Antibody Fv design against a bacterial DUF4286 domain-containing protein

Target sequence: MPTFKLVVLSNAVEGQDDVFNDWYDNTHLQDVLACPGFVSAQRFKLEEGATPGSHRYLAIYDVDAPDMESAMKTLAERAGTSSMGLSDTMAPDVMALGYRPTTPLVLPAAQS

Starting Fv, numbered sequentially along each chain: VH: QVQLVQSGAEVKKPGASVKVSCKASGYTSTIYLFHWVRQAPGQGLEWIGKILPILRAGHFNQKFEDRATLTVDRSTSTVYMELSSLRSEDTAVYYCAKVRRTHMAYWGQGTTVTVSS VL: DIQMTQSPSSLSASVGDRVTITCRTSGNPDDDLAWYQQKPGKAPKLLIYNADSLEDAVPSRFSGSGSGTDYTLTISSLQPEDFATYYCQHNNFNKNTFGGGTKVEIK

Predicted starting complex, target first:
Amino acid sequence: MPTFKLVVLSNAVEGQDDVFNDWYDNTHLQDVLACPGFVSAQRFKLEEGATPGSHRYLAIYDVDAPDMESAMKTLAERAGTSSMGLSDTMAPDVMALGYRPTTPLVLPAAQS
Amino acid sequence: QVQLVQSGAEVKKPGASVKVSCKASGYTSTIYLFHWVRQAPGQGLEWIGKILPILRAGHFNQKFEDRATLTVDRSTSTVYMELSSLRSEDTAVYYCAKVRRTHMAYWGQGTTVTVSS
Amino acid sequence: DIQMTQSPSSLSASVGDRVTITCRTSGNPDDDLAWYQQKPGKAPKLLIYNADSLEDAVPSRFSGSGSGTDYTLTISSLQPEDFATYYCQHNNFNKNTFGGGTKVEIK
């Protein structure tokens, strides 16, 4: 099965970054990874000096599922249950995008 | 602070479709997870389905799976429920509700849909 | 499918009474059980989430208890504004079911 990426760009509700990141890092990542097909996750913070108005936080999930639709459906089934509680601290401008690989993993060329 | 405002009452004939809107406003107006619930006259609450719009994914009560469609317009913070092939037993008040944490904490005012010949 | 059986279907009580409403499930909702209050012509209002957690701004006279298949909503001292219909609801991640409702009427 092809591996694809789920890319989530987010901001915290103004003034709530510490609570938001604590929830995301310590609860939400594992709740998402409990879904079938979600293999790994990593969060990132936007570097200082980036374009104003950009999302400050990024989460990237590696997903190994028959197709993107099935993985998203499984996630949607669990969201808002005791298996995946939601947070009031996530800002409304969150974006979630699925990306399918168009190349294999490319490494620097080896000498032949 | 979160407010959900639904579209007005609808009168439909059997076999038609209805599309109910639910506009979210307030601090948590993002469309994370919404449910649709209906209540026939004199009856209890019946769950129709839910949508997680940022994932374009949802889950439906099996009873409605073939007839219900949930969609979203993120630019207007509006969710929609469309029910097709209407029957007289679909006459009900239709509610949208937004989840906080794990349960439906915010509710729209309801939209009355009447299906009569 | 999880079936939700609420009892009683209705009751009459006086202001100041202690009121107990029960909800029995055919399967374990994993504490994903909620209680809602509904007044005529109004949308439901969430009272209790996760079986025993009080929603913000809900009076402390409301409490939820139970686990497994048996859950209870208690109103410790009934007030005039509490005459309404009450629904339990389980929120399983692939199933959602409401109880049949309990109408609380003034005696």

All structures and binding outcomes here were computed, and none was checked by experiment.

The first mutant, heavy Y27L/L52E/T102F, was predicted to be far worse than the start. It could not be placed reliably on the target. Heavy L52 had rested against helical target A76, and heavy T102 against target T81. A carboxylate beside a nonpolar helix surface was a plausible cause, though no change was tested alone.

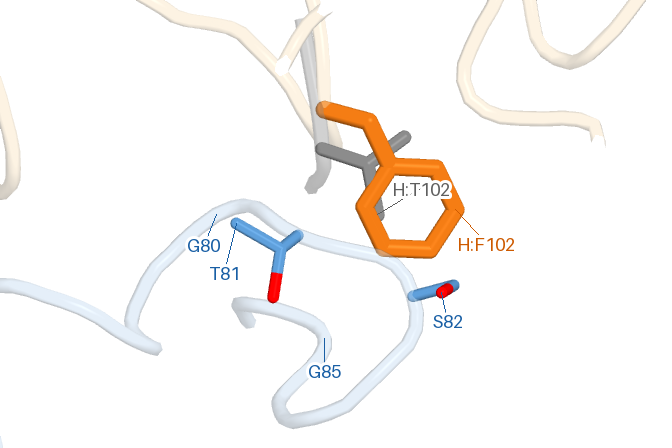
Heavy T102F near target G80, T81, S82 and G85, with the old side chain gray, the new one orange and the target blue. In every panel, a dashed line is a polar contact in that particular model; only those that persist from model to model count as bonds in the text.

As a variant of the start, heavy Y27D/R101H was an equally effective binder in the prediction. Heavy H101 kept the main-chain hydrogen bond to target L86, which requires no particular side chain. Heavy D27 gave up only faint contact with target V13 and P92. The start remained the running best.

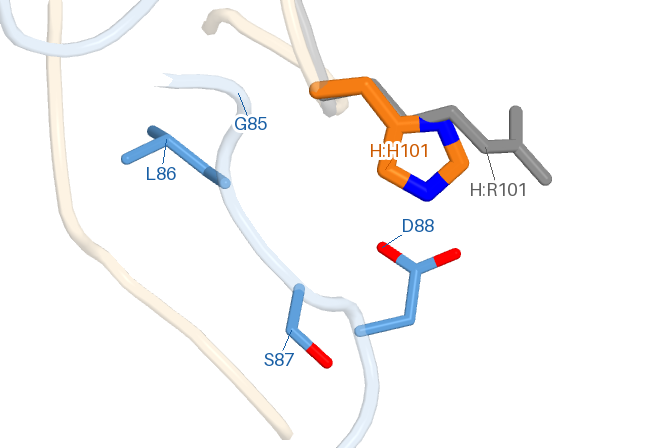
Heavy R101H with target G85, L86, S87 and D88.

Heavy T30A/Y32F/R100D with light F93Q was likely on par with the running best, according to the model. Heavy F32 lacked the hydroxyl that had bonded to the backbone of target M90 and A91, but heavy A30 gained a main-chain bond to target M90. Heavy D100 replaced a salt bridge to target D88 with a like charge, and light Q93 lost contact with target R78 and T81. Gains may have offset losses, and nothing was kept.

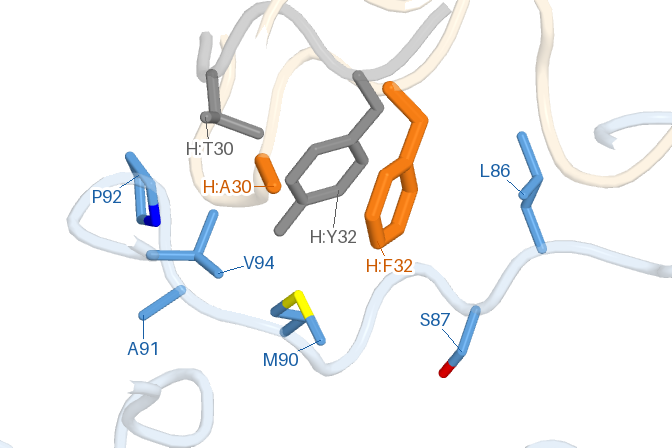
Heavy Y32F and T30A with target L86, S87, M90, A91, P92 and V94.

For heavy L33F/R101P, the predicted verdict was much worse, with no dependable binding arrangement. Both positions had met target L86, heavy L33 through its side chain and heavy R101 through its backbone. Phenylalanine may have crowded the site, or proline, rigid and lacking an amide hydrogen, may have distorted CDR-H3.

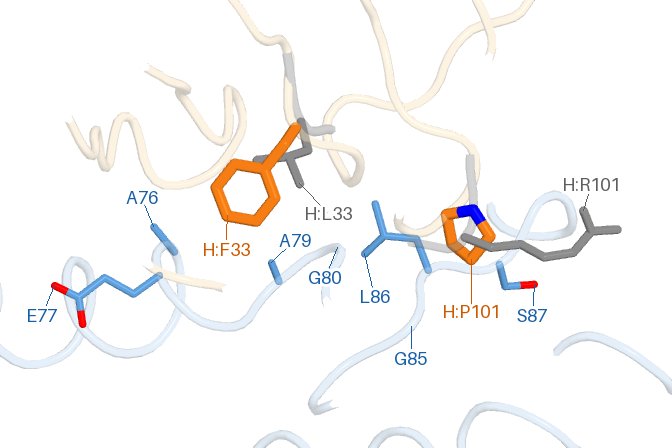
Heavy R101P and L33F laid onto the earlier design's pose, near target A76, E77, A79, G80 and L86.

Heavy T30G/R100D/R101N was modelled to bind as well as the running best, which stayed in place. Heavy G30 traded contact with target P92 for main-chain bonds to target M90 and A91, while heavy Y32 lost its hold on target M90. Heavy N101 still bonded to the backbone of target L86. Heavy D100 again sat near target D88 at no net cost, suggesting that the salt bridge was dispensable.

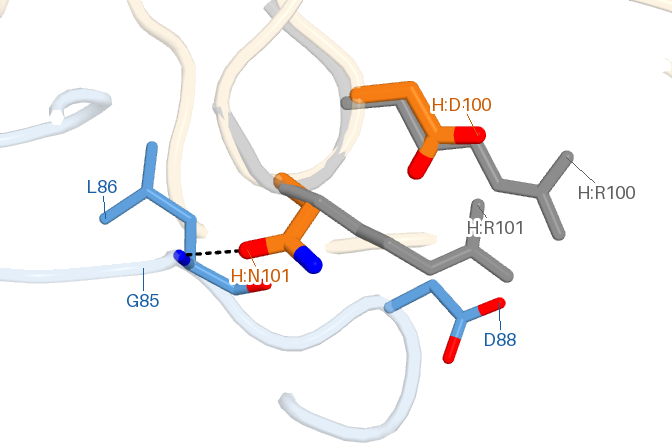
Heavy R101N and R100D with target G85, L86 and D88.

Heavy T28F/I54L/G58F/R100M came out about level in predicted binding and was not kept. Heavy L54 covered target V94 and A96 as isoleucine had, and heavy M100 gave up the salt bridge. The phenylalanines at heavy 28 and 58 only brushed target P92 and K73, so their extra bulk apparently added little.

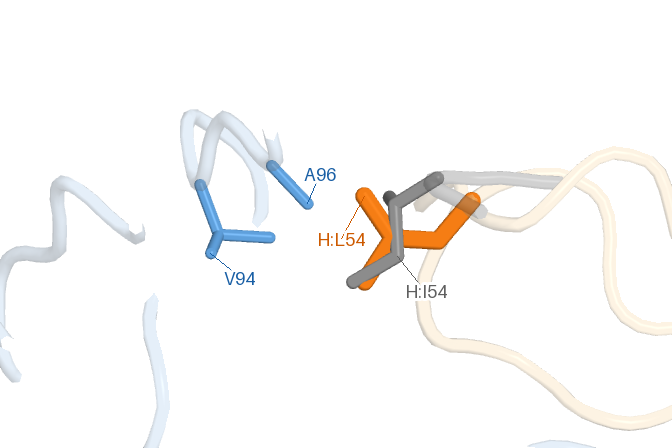
Heavy I54L with target V94 and A96.

The predicted result for heavy K50N/R101S with light D32T/F93T was far worse, and no credible complex emerged. Heavy K50 had hydrogen-bonded to the backbone of target A76, E77 and A79, where a helix ends and exposed carbonyls suit a positive charge. Asparagine is shorter and neutral. Light D32 had bonded to target S82, and light F93 had lain against target R78 and T81, so several losses could have contributed.

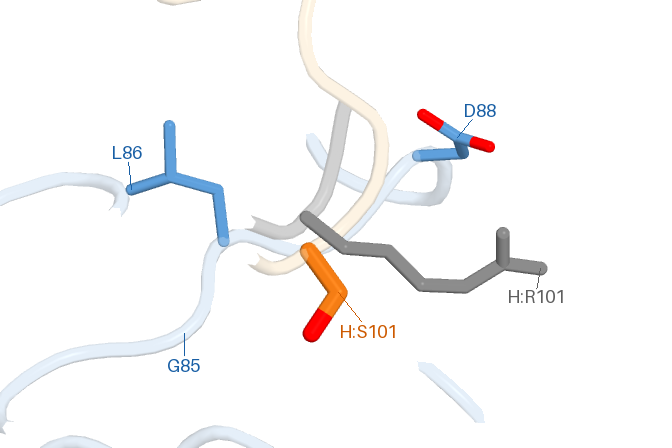
Heavy R101S with target G85, L86 and D88.

Heavy T30G/Y32F/R100D with light F93Q was expected to bind as effectively as the running best and did not replace it. Heavy G30 made the main-chain bond to target M90, as alanine had in the otherwise identical mutant. Heavy F32 only grazed target P92, heavy D100 had no lasting contact, and light Q93 touched target R78. Either small residue seemed to suit heavy 30.

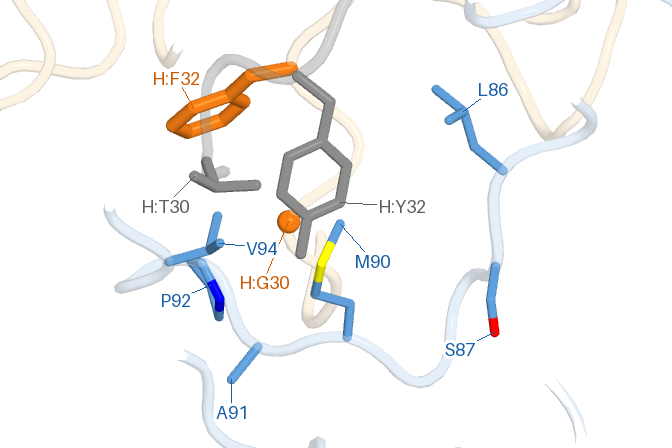
Heavy Y32F and T30G with target L86, S87, M90, A91, P92 and V94.

Heavy Y27F/T28H/T102Y was likely on par with the running best in the model and was also set aside. Heavy Y102 extended its contact from target T81 to S82 and G85, while heavy F27 and H28 hardly engaged the target. A ring could evidently fit at heavy 102, which pointed suspicion in the first mutant toward its other changes.

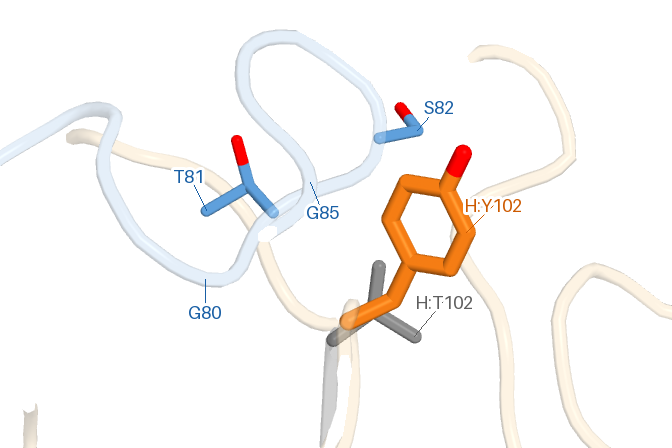
Heavy T102Y with target G80, T81, S82 and G85.

Heavy L33R/L55I/R100N/R101N was, by prediction, far worse, with no trustworthy placement on the target. Heavy L33 had touched target L86, and heavy L55 had touched target M72 and L75. Since other mutants had tolerated changes at heavy 100 and 101, the likelier causes were a charge forced against leucine or altered branching against the helix.

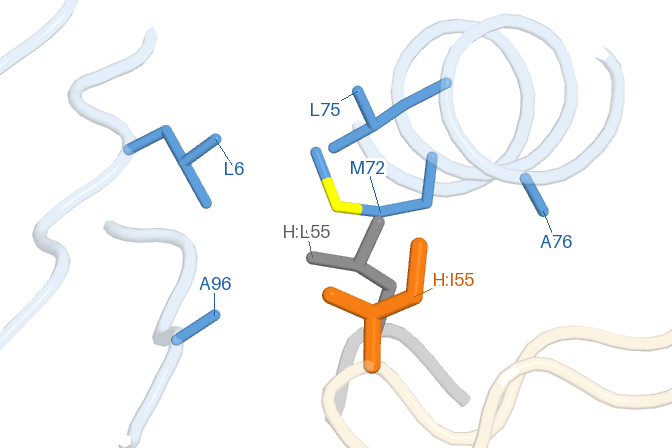
Heavy L55I with target L6, M72, L75, A76 and A96.

Heavy I31F/I54V was a stronger predicted binder and became the running best. Heavy F31 lightly touched target M90, where isoleucine had made no lasting contact. Heavy V54 stayed on target V94 and exchanged target A96 for M95. These modest shifts did not clearly explain the gain.

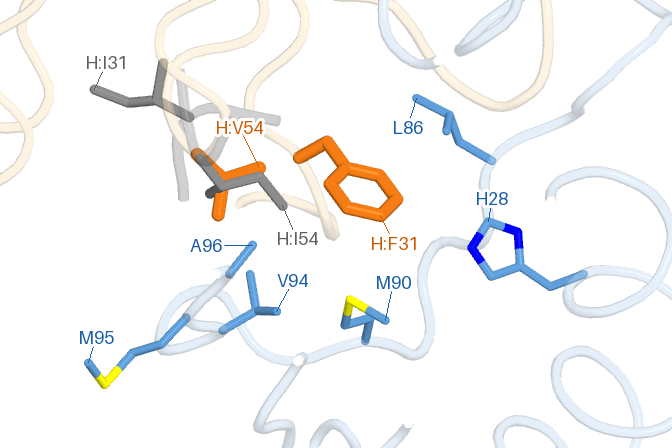
Heavy I54V and I31F with target H28, L86, M90, V94, M95 and A96.

Heavy S29K/L52F with light D32I was likely a poorer binder than the running best, by the computation. Heavy K29 reached target V13 instead of lying near target D88 and M90, and heavy F52 shifted from target A76 to A79. Light I32 still touched target S82 but could not hydrogen-bond through its side chain, one possible cost.

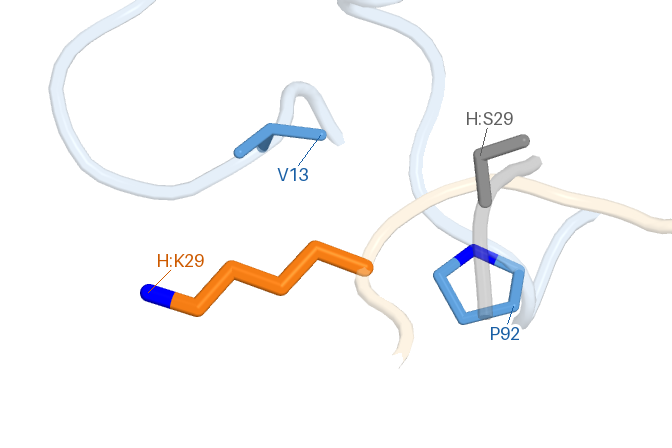
Heavy S29K with target V13 and P92, the old binder laid onto the new pose.

The prediction for heavy T30G/R56S with light N94G was, in a word, better, and all three changes were carried forward. Heavy G30 and light G94 turned glancing contacts into main-chain bonds with target M90 and E77, respectively. Glycine probably let the backbones approach more closely. Heavy 56 stayed out of contact. Elsewhere, heavy R101 gained a salt bridge to target D88, and light D32 lost a bond to target S82.

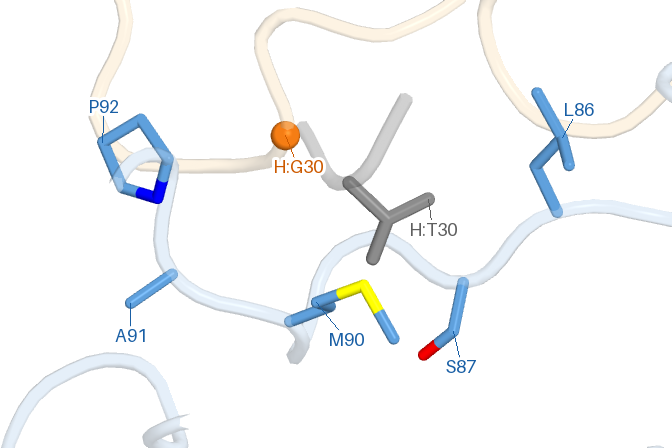
Heavy T30G with target L86, S87, M90, A91 and P92.

Heavy G58L/R100S/T102L was modelled as a weaker binder than the running best. Heavy S100 lost the salt bridge to target D88, while heavy L58 still only skimmed target A76 and heavy L102 stayed on target T81. That bridge had been lost without harm before, so the contacts gave no clear explanation.

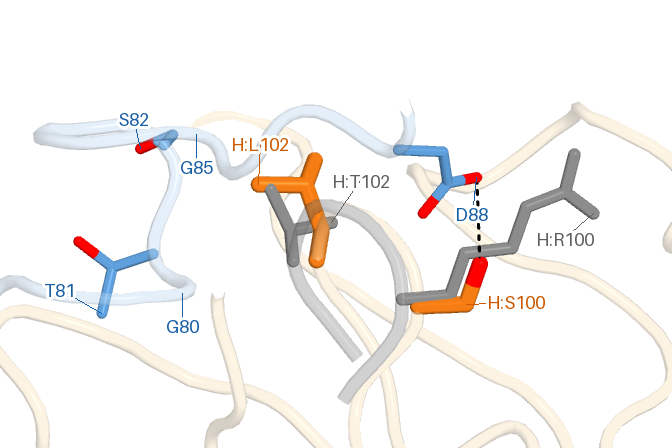
Heavy T102L and R100S with target G80, T81, S82, G85 and D88.

Heavy Y32R/L55F was likely a poorer binder in the model. Heavy F55 added target L6 and A96 to its contacts with target M72 and L75. Heavy R32 lay against target L86 and M90 without the tyrosine's bond to the backbone of target S87, and heavy R101 lost its salt bridge. A charge beside nonpolar residues may have outweighed the wider contact.

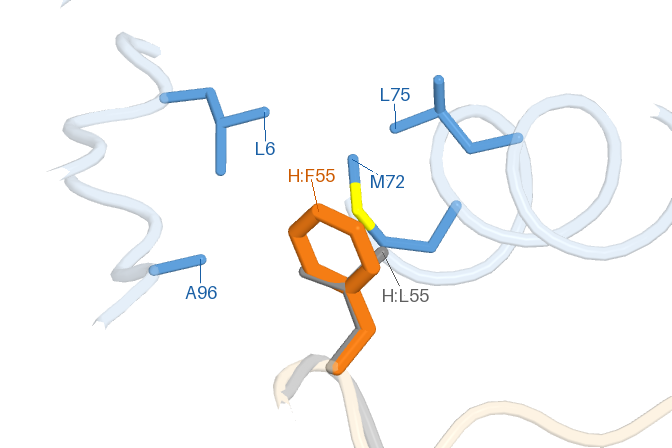
Heavy L55F with target L6, M72, L75 and A96.

Heavy L33V/A57V/R101N was better in predicted binding and became the running best. Heavy V33 kept target L86 and added target A79, and heavy V57 settled firmly against target A76. Heavy N101 gave up both the main-chain bond to target L86 and the salt bridge. Meanwhile, heavy F31 reached target W23 and H28, and heavy S29 bonded to the backbone of target S87. A closer nonpolar fit seemed to outweigh the lost bonds.

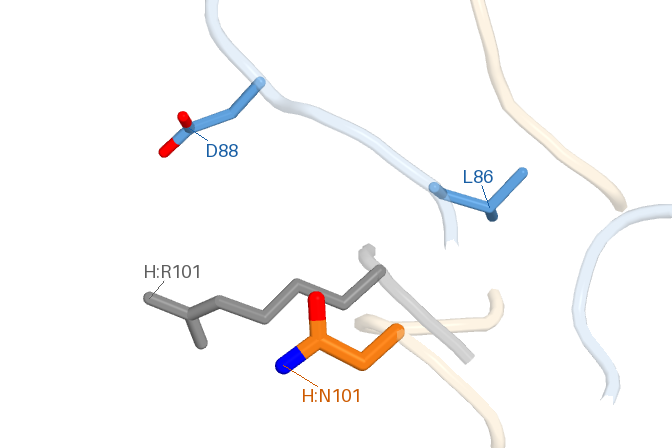
Heavy R101N with target L86 and D88.

Heavy H103I with light N91D/F93K/K95N was expected to bind more strongly and was adopted. Light D91 loosened its contact with target T81, and light K93 left target R78 and S83 to sit just within reach of target E77. Heavy 103 and light 95 had no lasting contact before or after. Charge attraction to target E77 may have helped, but the contacts did not account for the gain.

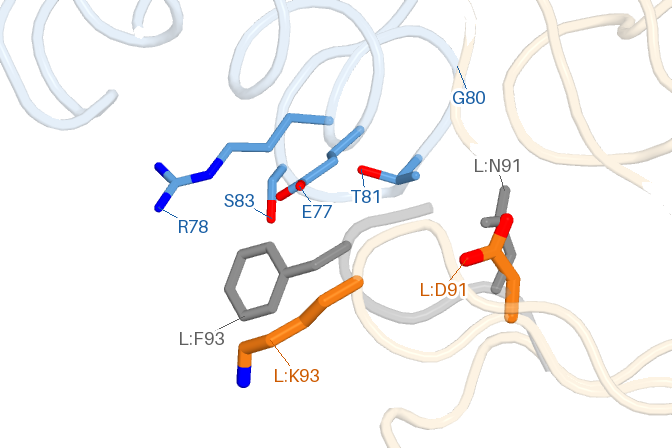
Light F93K and N91D with target E77, R78, G80, T81 and S83.

Heavy F31W/L52D/V57T was likely a far poorer binder than the running best, as computed. Heavy W31 kept the phenylalanine's partners and added target A79 and M84. Heavy D52, however, only grazed target A79, where leucine had covered target L75, A76 and A79, and heavy T57 lost target M72 and K73. Polar groups on this helix face probably did the damage, consistent with the earlier mutant containing heavy L52E.

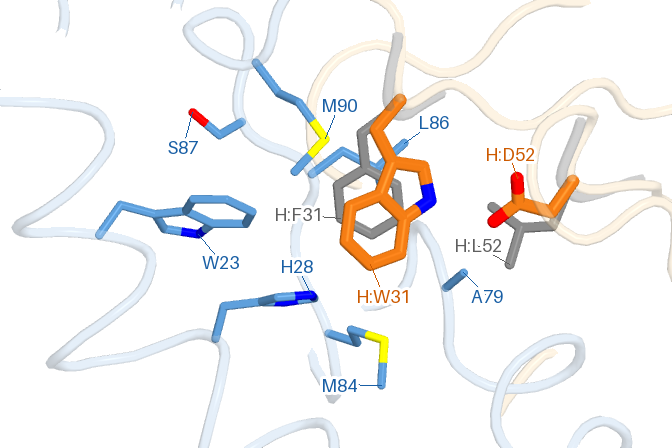
Heavy F31W and L52D with target W23, H28, A79, M84, L86, S87 and M90.

The best design carried heavy T30G/I31F/L33V/I54V/R56S/A57V/R101N/H103I and light N91D/F93K/N94G/K95N. It was predicted to bind far better than the start, with a confidently modelled interface.

Final sequence: VH: QVQLVQSGAEVKKPGASVKVSCKASGYTSGFYVFHWVRQAPGQGLEWIGKILPVLSVGHFNQKFEDRATLTVDRSTSTVYMELSSLRSEDTAVYYCAKVRNTIMAYWGQGTTVTVSS VL: DIQMTQSPSSLSASVGDRVTITCRTSGNPDDDLAWYQQKPGKAPKLLIYNADSLEDAVPSRFSGSGSGTDYTLTISSLQPEDFATYYCQHDNKGNNTFGGGTKVEIK

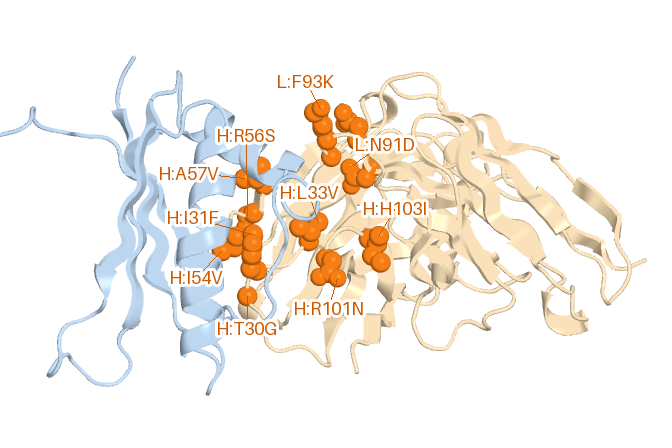
The final complex, with the target pale blue, the binder pale orange and side chains that differ from the start as orange spheres.

Overall, the predictions favored nonpolar side chains on two target surfaces. Heavy L52, L55 and V57 covered the helix around target M72, L75 and A76, with heavy V54 on target V94. Heavy F31, V33 and V99 gathered around target L86, with the aromatic ring also reaching target W23, H28 and M90. The favored polar contacts mostly addressed the target's backbone: lysine at heavy 50 for target A76, E77 and A79, serine at heavy 29 for target S87, glycine at heavy 30 for target M90, and framework arginine at heavy 74 for target P92 and V94. Light D32 added a hydrogen bond to target S82, while salt bridges to target D88 appeared optional.

The predictions argued against acids at heavy 52, large or charged residues at heavy 33, arginine at heavy 32, proline at heavy 101, and replacing heavy K50, heavy L55 or light D32. Because every mutant combined changes, these preferences remained inferences.